The target was 6,7-dimethyl-8-ribityllumazine synthase from an actinomycete, an enzyme of riboflavin biosynthesis. Its sequence, possibly one domain of the protein, was: MSVDLRSGSSSRKPVDGSGLRVAIVSSVFNSAIVDNLVTGARRALEAHGVRPDDVDVIWVPGALEIPQVAKVVADARRHDAIVALGAVIKGDTYHFEVVCDASAAGLMHLSMVTDIVITNGILTVYDEEQARVRSGEDDRNKGYEVAMAALETVVAVRLLSS

The binder was a 78-residue minibinder, which began as: GNKIIEISDNMIVVEVDSKEDAKKVAEAVLKKYEEDSDDDDDDVLVFKLVKKGNRYVLIIHFSEDPDIPAAIVSVVSS

In silico complex, binder last:
């Protein structure tokens, strides 16, 4: 099968999110930052045809709970993609690295073993300023970026599956 | 073996023989990506496995960067 999946370059097809249902699984920790990430993700999705009513936001306590809930969402088969959002800011202990590594590993595993597209927008940063820069109103907003990646990946999967 | 069937600035599509081969490729790409992460670059990296008949297609989606595809191609081809 020959499929042109290039995007953002001279021969890329436009991203069309019409008819897609997206779950956003977001952690409560650092809620001001994560609210901004959710806003960025919604901006990307809605600008590309996803209806606001077809975006479900699910809140969990922290980044370690995101893969567990994402699995439930994936198994329910009600959504075309999961956008995982969170913010983990380094503290004084090894806990930071454990949370970052375990949450990322959990999401990567799910993306390989389920039928749903999963993108990881969990910020893992050393201070609050790094988190703020990545959760602003511009296209550097990590929520915006991973929602765009989710849309592009869903389109690619559909083209490869047709 | 691994066969690259598409390359662009933000995506590589690889045909593989099994889920196990796809997982090995994904882990190798992630490891290389982590080794090459040397600044405040927060690139997005997405893996998705699609079954196609008796074979599998692994989609590797990453942030647009003209230099990243070469690094990933090296890993996928080895």
């Amino acid at each position: 099968m020959s499929v042109d999946l290039r995007s953002g370059s001279s021969s890329r097809k436009p991203v069309d999110g019409s008819g897609l249902r997206v779950a956003i699984v977001s952690s409560v920790f650092n809620s001001a930052i994560v609210d901004n990430l959710v806003t960025g993700a919604r901006r990307a999705l809605e600008a590309h045809g996803v209806r606001p009513d077809d975006v479900d936001v699910i809140w969990v306590p922290g980044a370690l709970e995101i893969p567990q809930v994402a699995k439930v969402v994936a198994d329910a088969r009600r959504h075309d993609a999961i956008v995982a959002l969170g913010a983990v800011i380094k503290g004084d202990t090894y806990h930071f690295e454990v949370v970052c590594d375990a949450s990322a590993a959990g999401l990567m595993h799910l993306s390989m073993v389920t039928d749903i597209v999963i993108t990881n927008g969990i910020l893992t940063v050393y201070d609050e300023e790094q988190a703020r820069v990545r959760s602003g109103e511009d296209d550097r907003n990590k929520g915006y970026e991973v929602a765009m990646a989710a849309l592009e990946t869903v389109v690619a999967v559909r083209l490869l599956s047709s | 073996g691994n066969k690259i069937i598409e390359i662009s600035d933000n995506m590589i599509v690889v045909e593989v023989d099994s889920k196990e081969d796809a997982k090995k490729v994904a882990e190798a790409v992630l490891k290389k990506y982590e080794e090459d992460s040397d600044d405040d670059d927060d690139d997005v990296l997405v893996f998705k496995l699609v079954k196609k008949g008796n074979r599998y297609v692994l989609i590797i989606h990453f942030s647009e960067d003209p230099d990243i595809p070469a690094a990933i191609v090296s890993v996928v081809s080895s």

Structures and outcomes alike were computed, not measured, so every effect described here is a likely but unverified prediction of a structural model.

In the starting pose, the binder lay against target helices and a neighboring strand and loop. Binder L30 and F47 packed on target M108, and L58 on M112. Binder I59 and V13 reached L160 near the end of the target chain. K48, in the middle of binder strand 3, hydrogen-bonded through its side chain to the backbone of S111, T114 and I116. At the edges, N10 and H61 hydrogen-bonded to E152, and D42 formed a salt bridge with R134. Each step below was compared with the running best, which at first was this design.

The first step was L49E, on binder strand 3, where L49 had made only slight contact with target S111 and M112. Once L49E was introduced, the binder was predicted to become neither tighter nor weaker, and the running best stood. E49 packed on M112 in a shifted pose. Salt bridges from D41 to R134 and D43 to K142 appeared, while N10 lost its bond to E152; such gains and losses may have offset each other.

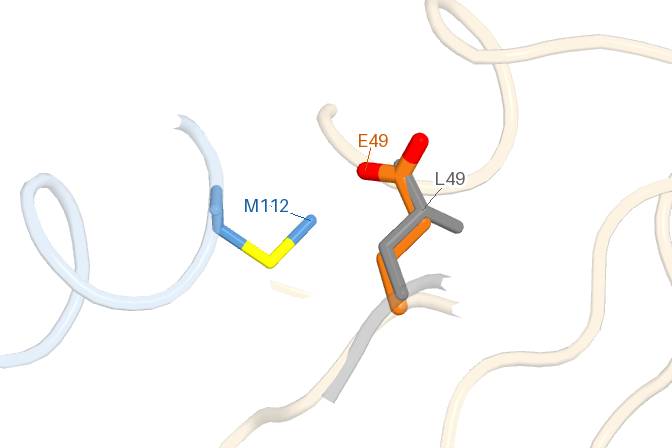
Close-up of L49E, with the old side chain in gray, the new one in orange and target residue M112 in blue. Each close-up shows one of several predicted models, with close polar atoms joined by dashes; the text goes by what most predictions agree on, which may be fewer bonds.

The next step paired S8Q with I59D. S8, on strand 1, had lightly touched target L5, whereas I59, on strand 4, had packed on A156, V157 and L160. When both mutations were applied, contact with the target was predicted to weaken severely, and neither was kept. Neither new side chain was placed with confidence. A charged aspartate probably suits that greasy pocket poorly, though the pairing leaves the blame unproven.

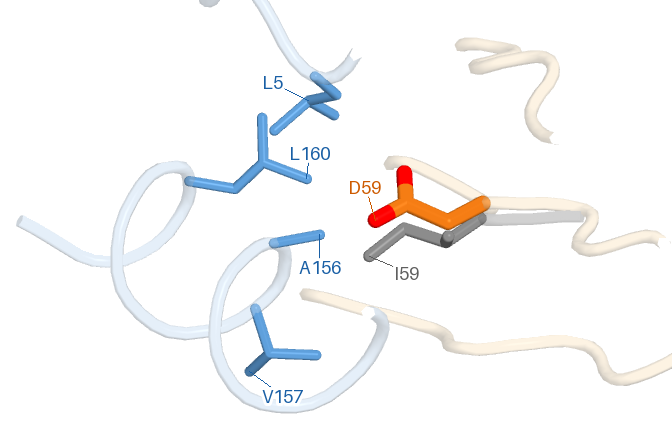
Close-up of I59D, laid onto the earlier design's pose, with target residues L5, A156, V157 and L160.

A22M enlarged a small side chain on binder helix 1 that had only grazed target M112. With A22M on the binder, predicted binding was down vs. the running best, and the mutation was dropped. The model gave no reliable position for M22. The added bulk may have been hard to fit between helix and target.

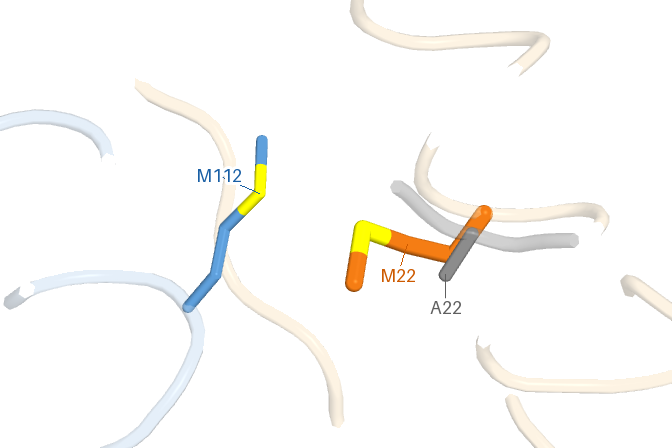
Close-up of A22M, with target residue M112.

F47L changed a strand 3 residue whose ring packed on target M108 and whose backbone hydrogen-bonded to S111. The effect of F47L on predicted binding, judged against the running best, was neutral, so F47 stayed. L47 still packed on M108, consistent with one hydrophobic side chain standing in for another. Around it, D41 and D43 gained salt bridges with R134 and K142, while D42 lost its own to R134.

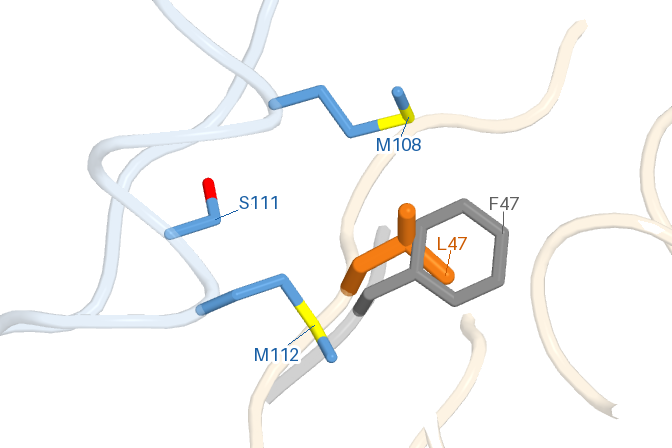
Close-up of F47L, with target residues M108, S111 and M112.

N10L and L49Y were then tried together. N10, in a loop, had hydrogen-bonded to target E152; L49 was the lightly used neighbor of S111 and M112. Predicted binding after the two mutations was weaker, and the running best was unchanged. Neither new side chain settled into a dependable position. Leucine cannot make a side-chain hydrogen bond to E152, which may have contributed, but the two effects cannot be separated.

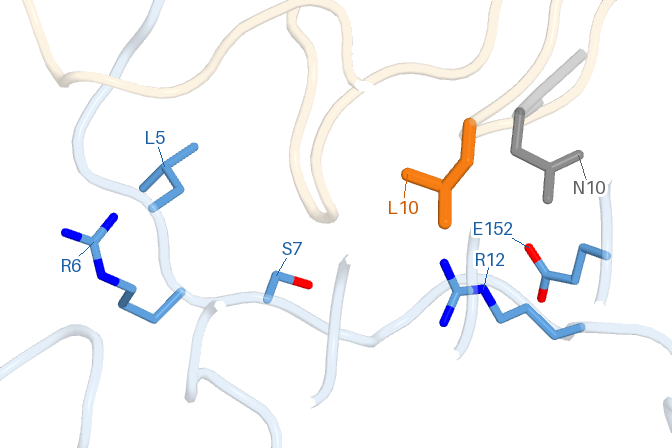
Close-up of N10L, with target residues L5, R6, S7, R12 and E152.

L49Y returned alongside F47H, which replaced the phenylalanine packed on M108 with a more polar ring. Once F47H and L49Y were introduced, the binder was predicted to become a weaker one, and both were set aside. The model was unsure of both side chains. Histidine's polarity may suit the surroundings of M108 less well, but L49Y could equally have been at fault.

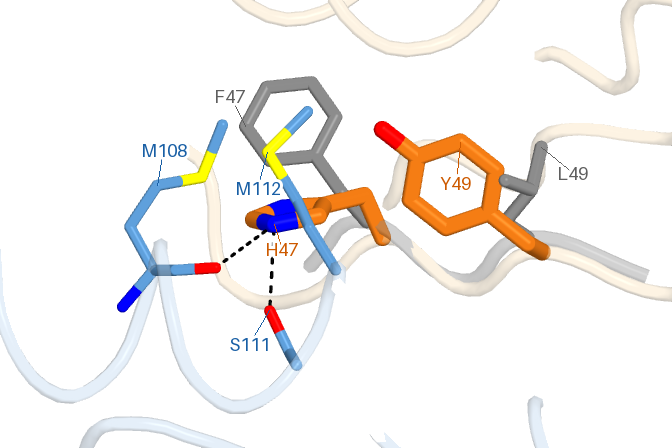
Close-up of F47H and L49Y, with target residues M108, S111 and M112.

F47N and I59M came next, altering the residue on M108 and the one on A156, V157 and L160. When they were applied, contact with the target was predicted to weaken, and neither was carried forward. Again the model could not place the new side chains firmly. Asparagine is smaller and polar, a likely poor substitute for phenylalanine beside a methionine; what I59M contributed is unclear.

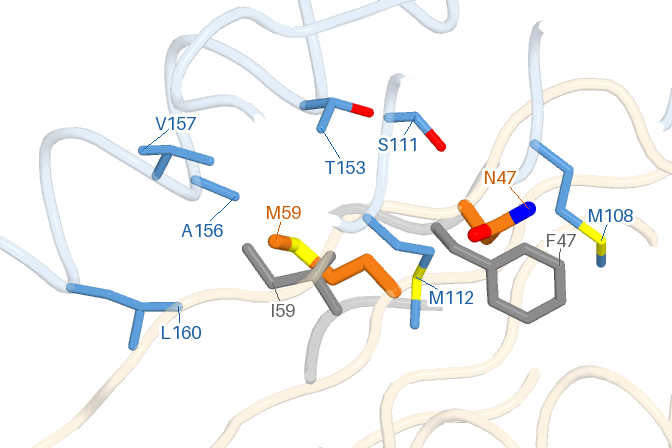
Close-up of I59M and F47N, with target residues M108, S111, M112, T153, A156, V157 and L160.

V44A and K52H followed. V44, in the loop before strand 3, had packed on target V146, and K52, at the far end of that strand, had lightly met L160. With both mutations on the binder, predicted binding was down vs. the running best, which remained in place. No trustworthy contacts emerged for either residue. Alanine offers less surface to V146, a possible but unisolated cause.

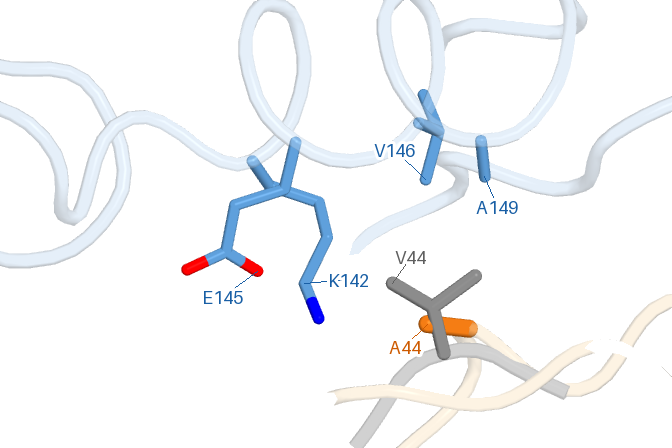
Close-up of V44A, with target residues K142, E145, V146 and A149.

K23R exchanged one positive side chain for another on helix 1, where K23 had brushed M112. The effect of K23R on predicted binding, judged against the running best, was neutral, and K23 was retained. R23 touched M112 just as lightly, in keeping with so conservative a change.

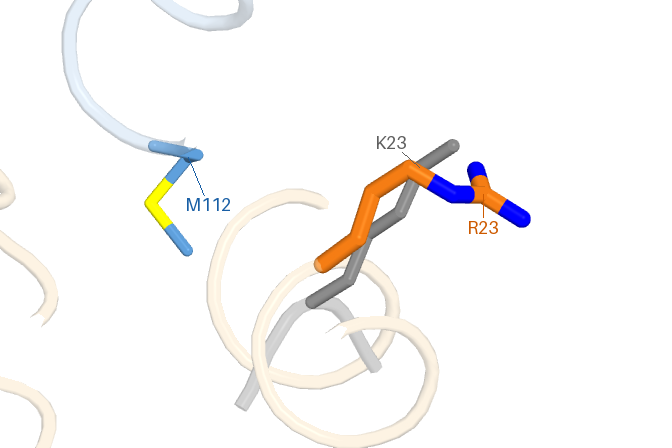
Close-up of K23R, with target residue M112.

K48H replaced the central strand 3 lysine, giving up a side chain that hydrogen-bonded to the backbone of S111, T114 and I116 and packed on D115, I116, V117 and V157. Predicted binding after K48H was far stronger, and H48 became part of the running best. H48 packed on D115, I116, V117 and T153. The pose shifted, bringing A26 and E27 onto M108, but also setting E34 near the like-charged D101. Histidine may suit this mixed polar and hydrophobic patch by being both compact and polar.

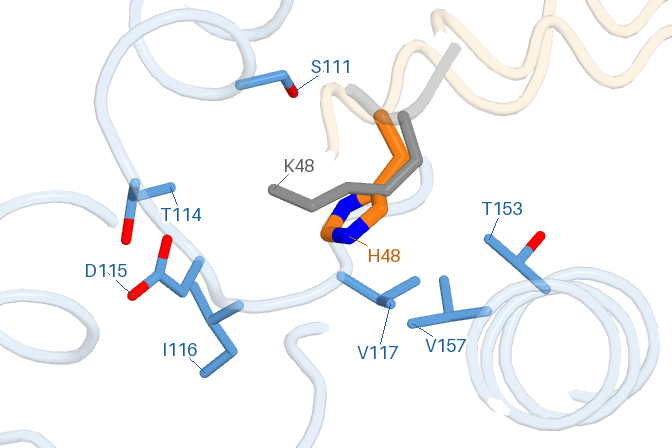
Close-up of K48H, with target residues S111, T114, D115, I116, V117, T153 and V157.

On this new background, D41E and L49S were combined. D41 formed a salt bridge with target R134, and L49 lightly touched S111, M112 and T114. Once the pair was introduced, the binder was predicted to become weaker, and neither mutation was kept. E41 preserved the salt bridge and also packed on R134, while S49 lost its touch on T114 and F47 its packing on M112. Serine's smaller, polar side chain may have cost some hydrophobic contact.

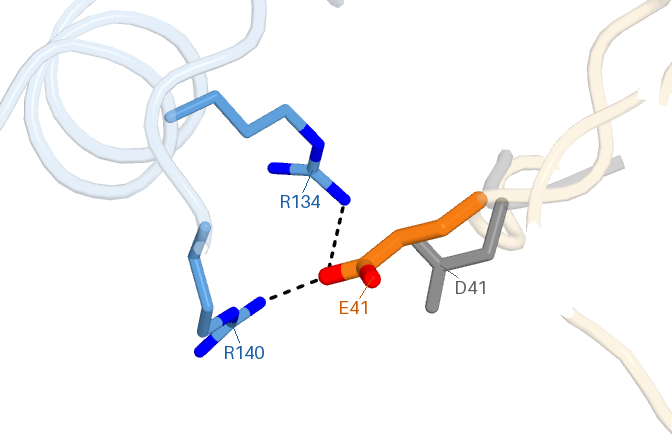
Close-up of D41E, with target residues R134 and R140.

E34H and H48V were tested next. E34, on helix 1, packed on D101 despite their like charges; H48 held the central patch. When both were applied, contact with the target was predicted to weaken drastically, and the running best held. H34 only skimmed D101 and A104. V48 packed on V117, T153 and V157 but left D115 and I116, and the pose moved. Valine's lack of polarity may have counted against it beside D115, though E34H was changed too.

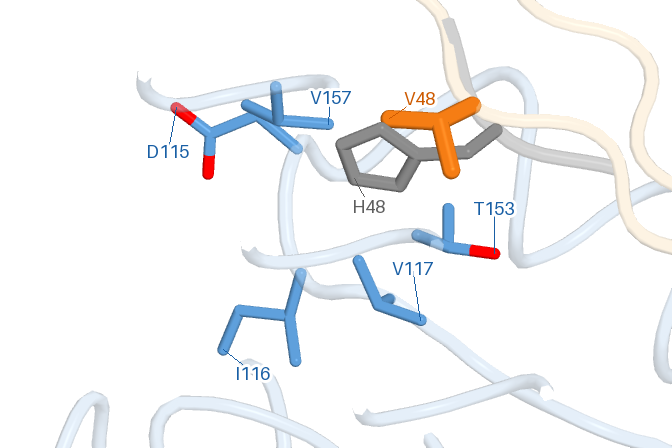
Close-up of H48V, with target residues D115, I116, V117, T153 and V157.

N10W and H48L were another pair, the first at a loop residue now only near E152, the second again at the central patch. With both on the binder, predicted binding was sharply down vs. the running best, and H48 and N10 remained. W10 made slight contact with R12 and E152, while L48 kept D115 and V117 but lost I116 and T153. Leucine, like valine, is nonpolar, which may be the shared drawback, although neither was tested alone.

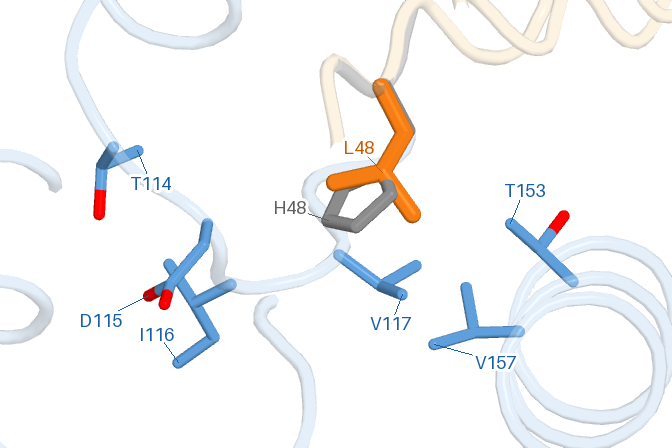
Close-up of H48L, with target residues T114, D115, I116, V117, T153 and V157.

K24R and F47L followed. K24, on helix 1, had no steady target contact; F47 now packed on M108 and M112. The effect of the pair on predicted binding, judged against the running best, was a reduction, and both were discarded. R24 also found no steady contact. L47 kept M108 and the backbone bond to S111 but lost M112, perhaps because leucine is smaller than phenylalanine.

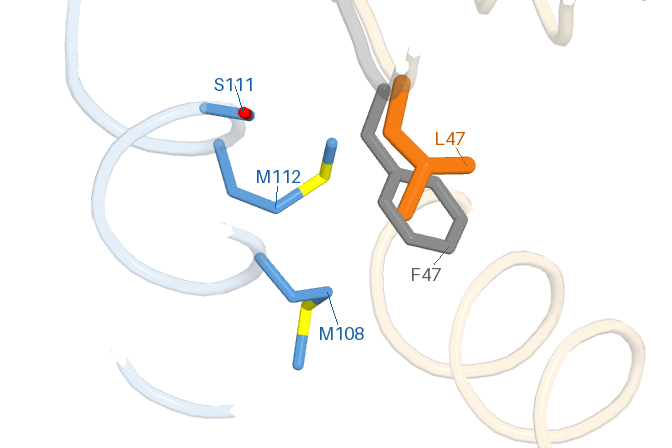
Close-up of F47L on the later background, with target residues M108, S111 and M112.

E27W and E64L were then made together. E27, on helix 1, packed on M108, and E64, in a loop, hydrogen-bonded through its backbone to target E145. Predicted binding after these mutations was weaker, so both glutamates stayed. W27 reached A105 as well as M108, but L64 only grazed E145 and E34 no longer packed on D101. The extra tryptophan contact evidently did not make up for the rest.

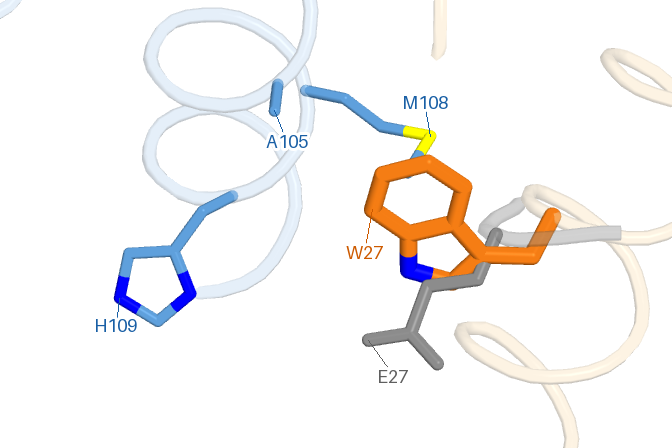
Close-up of E27W, with target residues A105, M108 and H109.

S8F, tried alone, put a large aromatic ring on strand 1 where S8 had no steady contact. Once S8F was introduced, the binder was predicted to become weaker, and S8 was kept. F8 found no steady partner either, and H61 stopped packing on E152. The contacts do not clearly explain the decline.

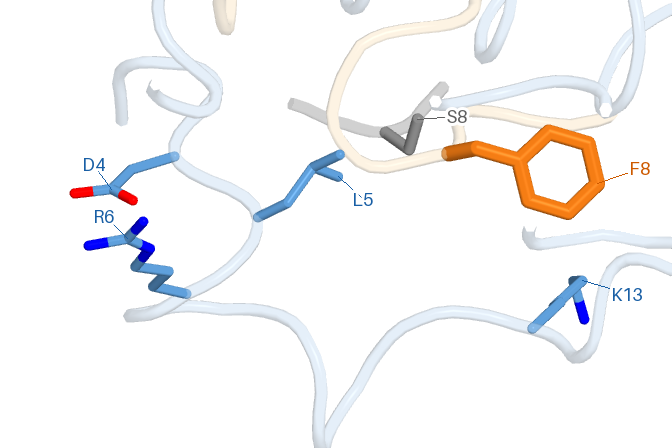
Close-up of S8F, with target residues D4, L5, R6 and K13.

Last came E34K with H61K. E34 faced the like charge of D101, and H61, on strand 4, packed on A149 and E152 and hydrogen-bonded to E152. When both were applied, contact with the target was predicted to strengthen, and both joined the running best. K34 formed a salt bridge with D101 and K61 one with E152, each still packing on its neighbors. Opposite charges now met at both sites, a likely reason for the gain, though the share of each mutation is unknown.

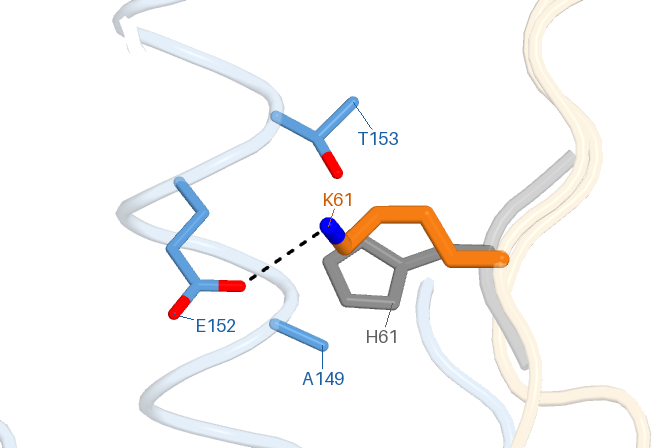
Close-up of H61K, with target residues A149, E152 and T153.

The overall best was therefore the starting design with E34K, K48H and H61K, predicted to bind far more strongly than the start: GNKIIEISDNMIVVEVDSKEDAKKVAEAVLKKYKEDSDDDDDDVLVFHLVKKGNRYVLIIKFSEDPDIPAAIVSVVSS

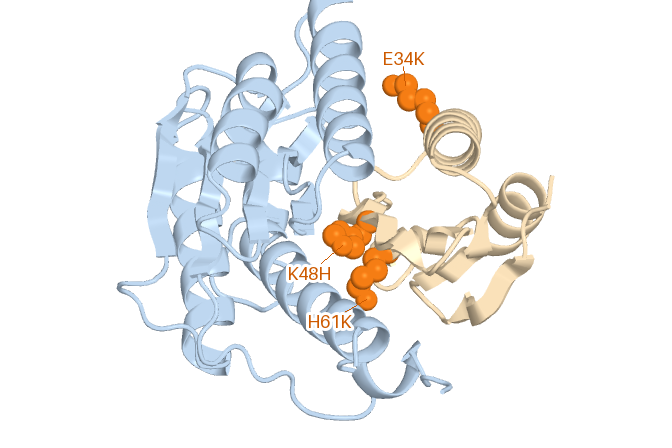
The whole final complex, with the target in pale blue, the binder in pale orange and the side chains that differ from the start as orange spheres.

For this target, the predictions favor a hydrophobic core flanked by matched charges. Binder A26, L30 and F47 cover target M108, with L49 and L58 on M112. Position 47 seems to want a hydrophobic side chain: leucine was tolerated early but fell short later beside K24R, and histidine and asparagine appeared only in weaker pairs. Position 49 tolerated glutamate, yet tyrosine and serine came with losses, always in company.

The clearest single lesson is at position 48, where histidine was far better than lysine against D115, V117 and their neighbors; valine and leucine accompanied large losses. Around the rim, positive side chains suit the target's acids, as with K34 on D101 and K61 on E152, while negative ones suit its bases, as with D41 on R134 and D43 on K142. The remaining approach of binder E6 to target D4, both negative, is a possible weak point.

The predictions advise against methionine at position 22 and phenylalanine at position 8. They also give reason for caution about a charge at position 59, although I59D was tested only with S8Q. Added bulk was no reliable gain: even the tryptophan at position 27, which widened its own contact, came in a weaker pair.